# Antibody design against a Rhodobacterales DUF4177 protein

A glutamate sits among the largely nonpolar side chains of a helix in the target, a DUF4177 domain-containing protein from Rhodobacterales. The site spans that helix, nearby strand residues and a basic loop. All structures and binding effects described here are computed, not measured.

Target: MSTWEYKVVPAPKKGTKVRGIKGPEERFAHTLETLMNEMGIIGWEFQRVEILPSLERSGLTGTTTEWRNILVFRRPRTEKN

Starting antibody Fv: VH: EVQLVESGGGLIQPGGSLRLSCAASGFTFSDYFMSWVRQAPGKGLEWVSVIINPDRINYADSVKGRFTISRDNSKNTLYLQMSSLRAEDTAVYYCARLWMKKLEYWGQGTMVTVSS VL: DIQMTQSPFTLSASVGDRVTITCRASQSLGSYHNWYQQKPGKAPKLLIYAIDNLESGVPSRFSGSESGTDFTLTISSLQPEDFATYYCQQYDNSRITFGQGTKVEIK

Predicted starting complex, target first:
Amino acid sequence: MSTWEYKVVPAPKKGTKVRGIKGPEERFAHTLETLMNEMGIIGWEFQRVEILPSLERSGLTGTTTEWRNILVFRRPRTEKN
Amino acid sequence: EVQLVESGGGLIQPGGSLRLSCAASGFTFSDYFMSWVRQAPGKGLEWVSVIINPDRINYADSVKGRFTISRDNSKNTLYLQMSSLRAEDTAVYYCARLWMKKLEYWGQGTMVTVSS
Amino acid sequence: DIQMTQSPFTLSASVGDRVTITCRASQSLGSYHNWYQQKPGKAPKLLIYAIDNLESGVPSRFSGSESGTDFTLTISSLQPEDFATYYCQQYDNSRITFGQGTKVEIK
């Protein structure tokens, strides 16, 4: 209980089309809900959303800052370590 | 680097039993759903079974009651236990990783031939 | 379990042609619809998911759309490497159904 395992996934950037769900806001919410529910089925508990900077290469010599939206999940670490 | 390798196929007589295995590597096996899909020679794809977790398993009607899907997360292995085999079960059997409602990665397949 | 009807069964076209493959699925709210490509002797490969999203590495000449119960895969300009069989697929309540397949032959 005092030891946690974490998993971080990129947030979906847009909703995907599913029968019977209309509008971009509802599709996006459904995509997030699907991800969270599938993560939950395999034992991951949603913790938070974060927005973090990432330095990325731009061309051969440049760099850019990419702001990444991520979802943070955790679950109890098992006896394996 | 995701790899799925099926094994256990072969020639078997009608009414026989056979167990297929799918060894997974290159990803955290326990974090994904798994499925079996088969393809008879010269024919299309036919879904066989999906295992989401031990309590959420589903089968195609054509195999329900004869086939059992299972997984051992400690061995990174998916199984398909086939019983009461029929000639129409002759096919290449693929295992596939299922996530976010799509079959993302597929193995090379293992051939099962049911013939006298 | 035939719940998906895919047409045409076989299609011959020339390099550069616009190719359209149609799949009619059983009606179900909340279902997901995907497309797979399979070359001879190879395992299927995910091409398009959730109607119109290209899987990573899939060329932009591939696109997907829907109208009512019909789902369409389009190749805007057929290339020699697009010779393959294409399958539509539905995911609904942990059940998976494939269309019969469309074999695309290049003249």

Binder residues carry HC or LC for the heavy or light chain, numbered sequentially along each chain. Unprefixed residues belong to the target. Each design is built on and compared with the baseline, the best design so far.

## HC CDR1 and the basic patch

The first design, HC D31F with LC H33E, ranks far lower than the start and yields no reliable model of the complex. In the baseline, HC D31 forms salt bridges with K7 and R75, hydrogen-bonds to W44 and rests against I42 and W44. Phenylalanine offers neither the charge nor the hydrogen bond, a likely cause of the drop. LC H33 only grazes R19, but its mutation may also contribute.

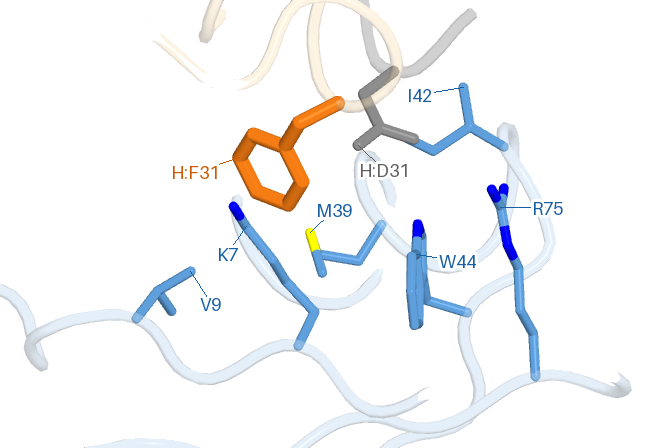
HC D31F near target K7, I42, W44 and R75, with the old side chain gray, the new one orange and target residues blue. The close-ups each come from a single predicted structure, whose polar contacts are dashed; the text counts only contacts that most of the models share.

Pairing HC D31P with LC L29D is expected to hurt badly, and the placement of the antibody is again uncertain. Proline removes the same carboxylate and constrains the backbone, while LC L29 has only slight contact with R19 and G20 to lose. The shared loss of HC D31 suggests that the basic patch needs an acidic partner.

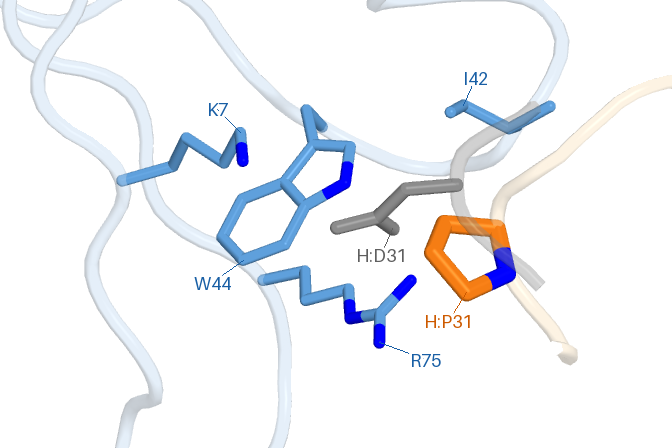
HC D31P with target K7, I42, W44 and R75.

## The HC CDR3 tip and the target loop

HC M100I with LC I51T underperforms by a wide margin in silico. HC M100 lies against T34 and L35, and its backbone hydrogen-bonds to the helix glutamate, E38. Isoleucine keeps that bond and the L35 contact but trades packing against T34 for E38. LC T51 stays against K17 and adds a hydrogen bond to its backbone. A branched residue may fit the helix less well than flexible methionine, though these modest changes hardly explain so large a drop.

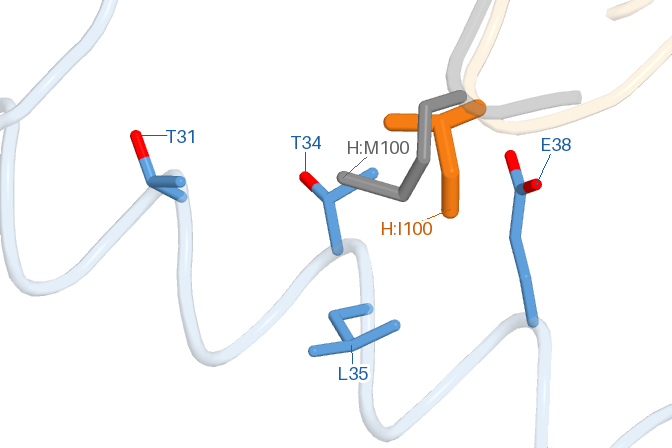
HC M100I beside target T31, T34, L35 and E38.

The design with LC S31D and LC D52E is expected to be a weaker binder. The backbone hydrogen bond from LC S31 to R19 disappears, and LC E52 touches K17 without the salt bridge that aspartate makes. LC Y49 gains contact with T16 and LC N53 bonds to the K17 backbone, but the bond between LC G30 and R19 goes. So do the salt bridges from HC D31 to R75 and HC K101 to E38. The whole pose appears to shift, so adding acid near a basic loop is not enough.

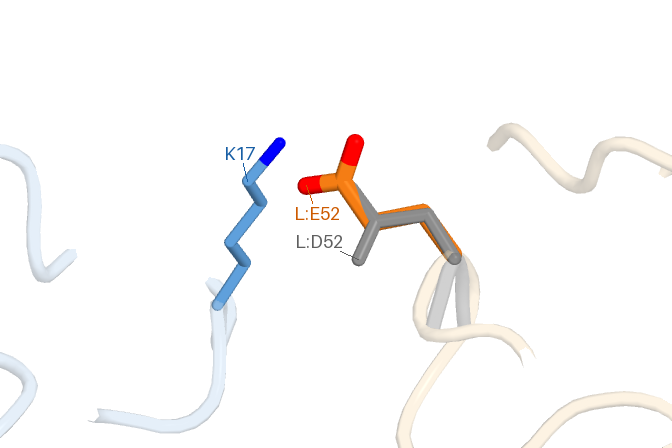
LC D52E and target K17, with the old binder laid onto the new pose.

HC M100Q plus LC I51W ranks far lower, with no dependable docking geometry. Glutamine puts a polar amide where methionine meets T34 and L35, and tryptophan adds considerable bulk where isoleucine meets K17. Either could disrupt the fit.

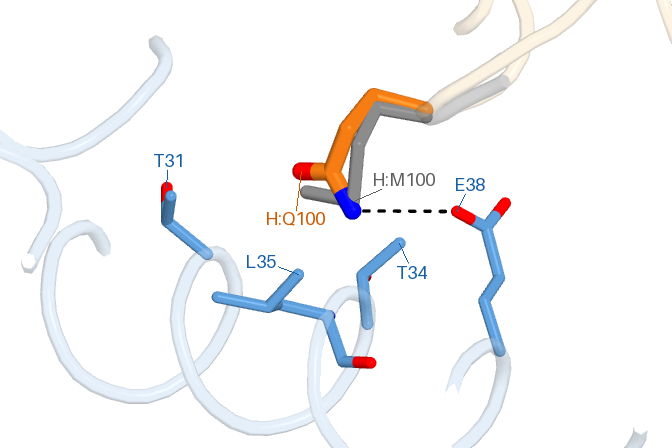
HC M100Q near target T31, T34, L35 and E38.

Combining HC R56Q with LC L29D outperforms the baseline in silico. In HC CDR2, glutamine retains only a trace of the arginine's contact with I41. LC D29 settles against G20, while framework residue LC F71 loses contact with R19. No new salt bridge appears, but both mutations make the binder more negative, which may suit this site's basic residues. Both carry forward into the new baseline. The result also points to HC D31P as the likelier liability in the earlier design containing LC L29D.

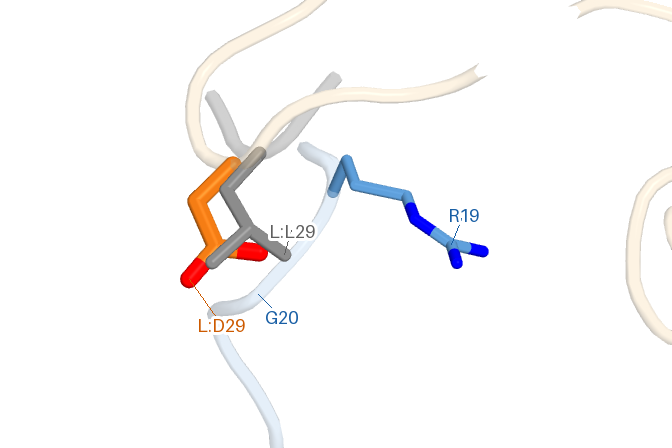
LC L29D next to target R19 and G20.

## The helix face

HC W99Y, together with the reversion LC D29L, is expected to be a much weaker binder. HC W99, in CDR3, covers E38, M39 and I42, whereas tyrosine only brushes L35 and E38. The restored leucine loosens the G20 contact, and LC F71 returns to R19. Lost coverage of the helix is a plausible cause, although the reversion may add to it.

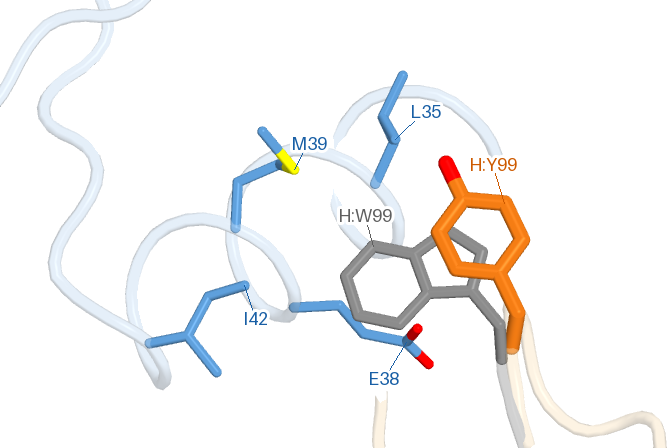
HC W99Y against target L35, E38, M39 and I42.

The next design, HC W99F with LC Y49F, ranks lower than the baseline. HC F99 sits against L35, E38 and M39 but misses I42. The LC framework mutation leaves a faint T16 contact unchanged, and LC F71 regains R19. A single ring seems to replace only part of the larger indole.

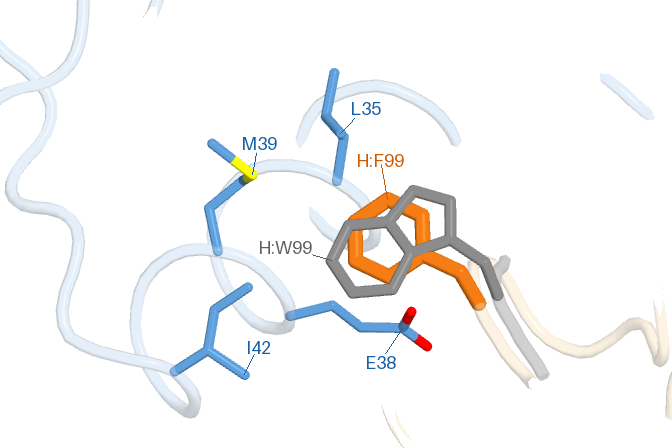
HC W99F among target L35, E38, M39 and I42.

HC S30Q with HC W99R also underperforms in silico. HC Q30, like serine, only skims I42 and R75. HC R99 could in principle pair with E38, yet it makes just a glancing contact and gives up M39 and I42. This stretch of helix appears to favor broad nonpolar coverage over an added charge.

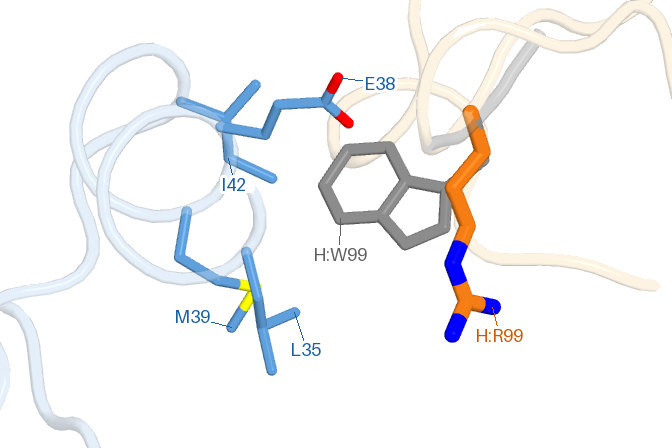
HC W99R facing target L35, E38, M39 and I42.

Combining HC W99Y with LC H33V is expected to hurt severely. Tyrosine again only brushes L35 and E38, HC N53 loses contact with I41, and LC F71 regains R19. Neither LC H33 nor its replacement has a lasting target contact. Two large drops with different partner mutations implicate the tyrosine, though the contacts do not explain why these designs fare worse than the arginine one.

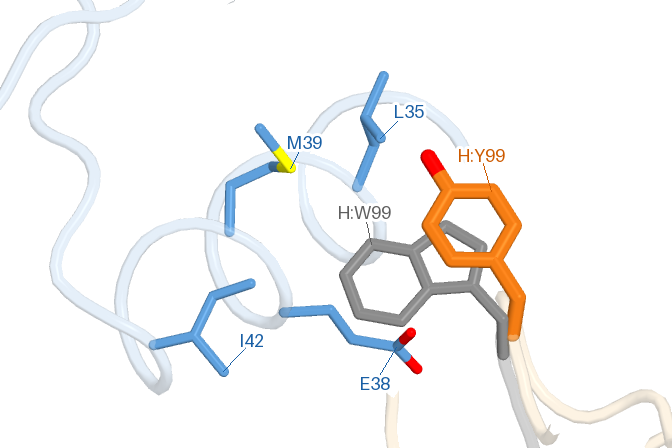
HC W99Y with target L35, E38, M39 and I42.

HC M100A with LC Y32L ranks far lower and gives no trustworthy complex. Alanine probably cannot match methionine's reach across T34 and L35. LC Y32 links loop and helix, lying against V18 and hydrogen-bonding to H30 and T34, and leucine has no hydroxyl for such bonds. The two effects cannot be separated.

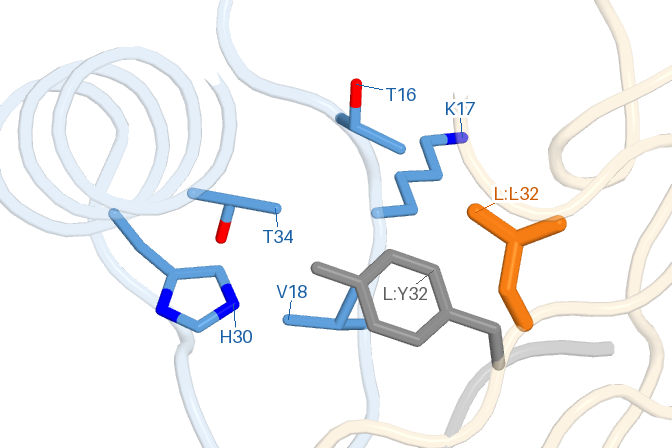
LC Y32L near target T16, K17, V18, H30 and T34.

## The edges of the interface

HC I52F with LC H33F is expected to be a stronger binder. HC F52 touches I41 and I42 only lightly, where isoleucine sits firmly against I41, and LC F33 just reaches R19. Meanwhile, HC N53 gains a hydrogen bond to the I41 backbone. The benefit may therefore be indirect, with the aromatic rings adjusting their own loops. Both mutations join the baseline.

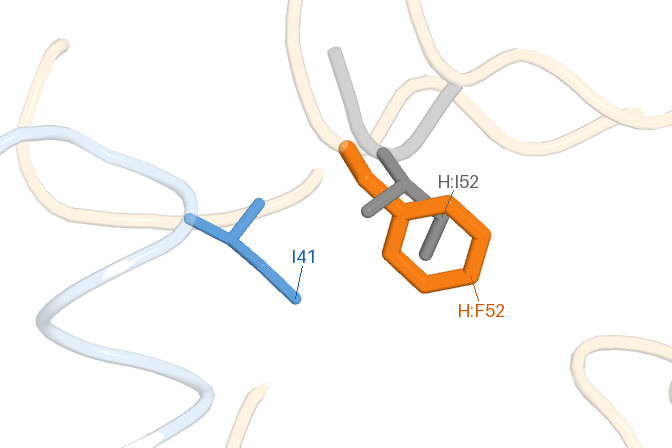
HC I52F beside target I41.

The reversion HC F52I, combined with LC E55Q, underperforms in silico. Isoleucine recovers its I41 contact and LC S28 gains packing and a hydrogen bond with R19, but HC N53 loses its bond to the I41 backbone. That fits a role for HC F52 in positioning its neighbor. LC E55Q makes no persistent contact before or after, though it removes a negative charge and could contribute.

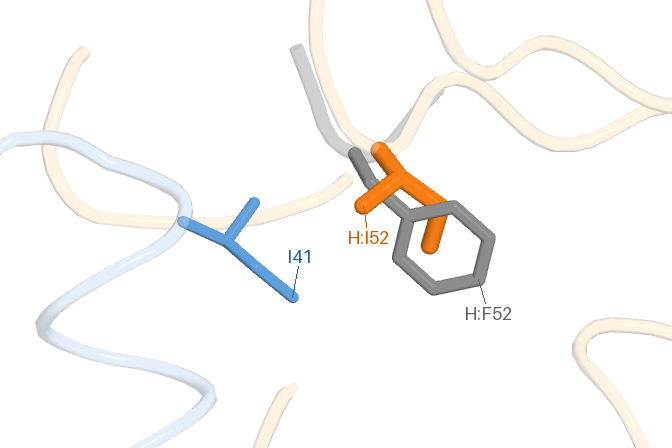
HC F52I next to target I41.

LC G30Y with LC S94G ranks about level with the baseline and is not carried forward. LC Y30 keeps the backbone hydrogen bond to R19 and adds contacts with V18, I21 and H30. LC position 94 stays clear of the target either way. The contacts do not show why the extra packing brings no net gain.

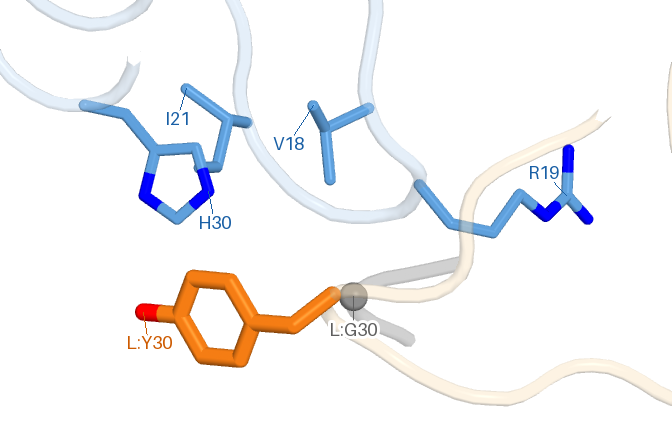
LC G30Y with target V18, R19, I21 and H30.

HC S30N with HC F33Q is expected to be a far weaker binder. HC N30 remains marginal near I42 and R75. HC Q33 hydrogen-bonds to E38 but gives up the ring's packing across E38, I41 and I42. Although HC F52 and HC Q56 close in on I41, HC N53 loses its packing against I41, HC W99 against I42 and HC K101 against T34. The new polar bond seems a poor exchange for the aromatic surface.

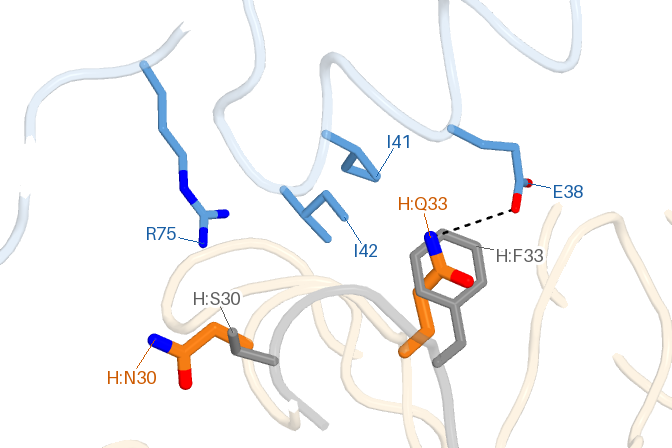
HC F33Q and HC S30N near target E38, I41, I42 and R75.

## What the target favors

The best design carries HC I52F, HC R56Q, LC L29D and LC H33F. It ranks far higher than the start, and its interface is predicted with confidence.

Final design: VH: EVQLVESGGGLIQPGGSLRLSCAASGFTFSDYFMSWVRQAPGKGLEWVSVIFNPDQINYADSVKGRFTISRDNSKNTLYLQMSSLRAEDTAVYYCARLWMKKLEYWGQGTMVTVSS VL: DIQMTQSPFTLSASVGDRVTITCRASQSDGSYFNWYQQKPGKAPKLLIYAIDNLESGVPSRFSGSESGTDFTLTISSLQPEDFATYYCQQYDNSRITFGQGTKVEIK

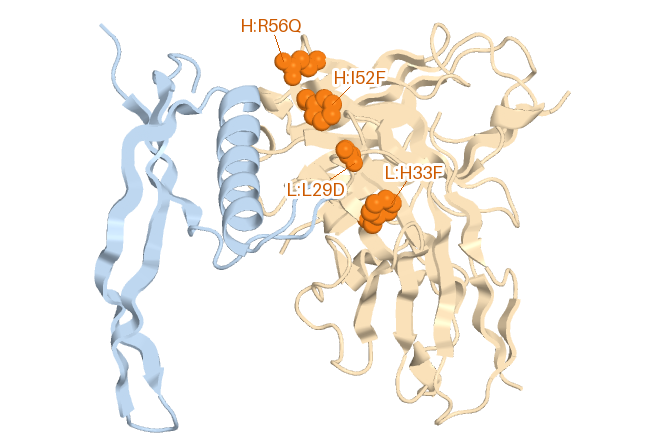
The final complex, with the target pale blue, the binder pale orange and side chains that differ from the start as orange spheres.

The predictions favor an aspartate at HC 31 for K7, R75 and W44. Along the helix they favor large nonpolar side chains in HC F33, HC W99 and HC M100, with HC K101 pairing with E38 and HC N53 bonding to the I41 backbone. At the target loop, they favor backbone hydrogen bonds from LC 30 and LC 31 to R19, a short acid at LC 52 and isoleucine at LC 51 for K17, and LC Y32 reaching H30 and T34.

The modelled gains come at the edges, from a paired shift toward negative charge and a pair of phenylalanines. Because mutations come in pairs, single-residue roles remain inferences. The predictions argue against removing the HC 31 acid, shrinking the helix-facing side chains or making them polar, and disturbing the backbone bonds to R19.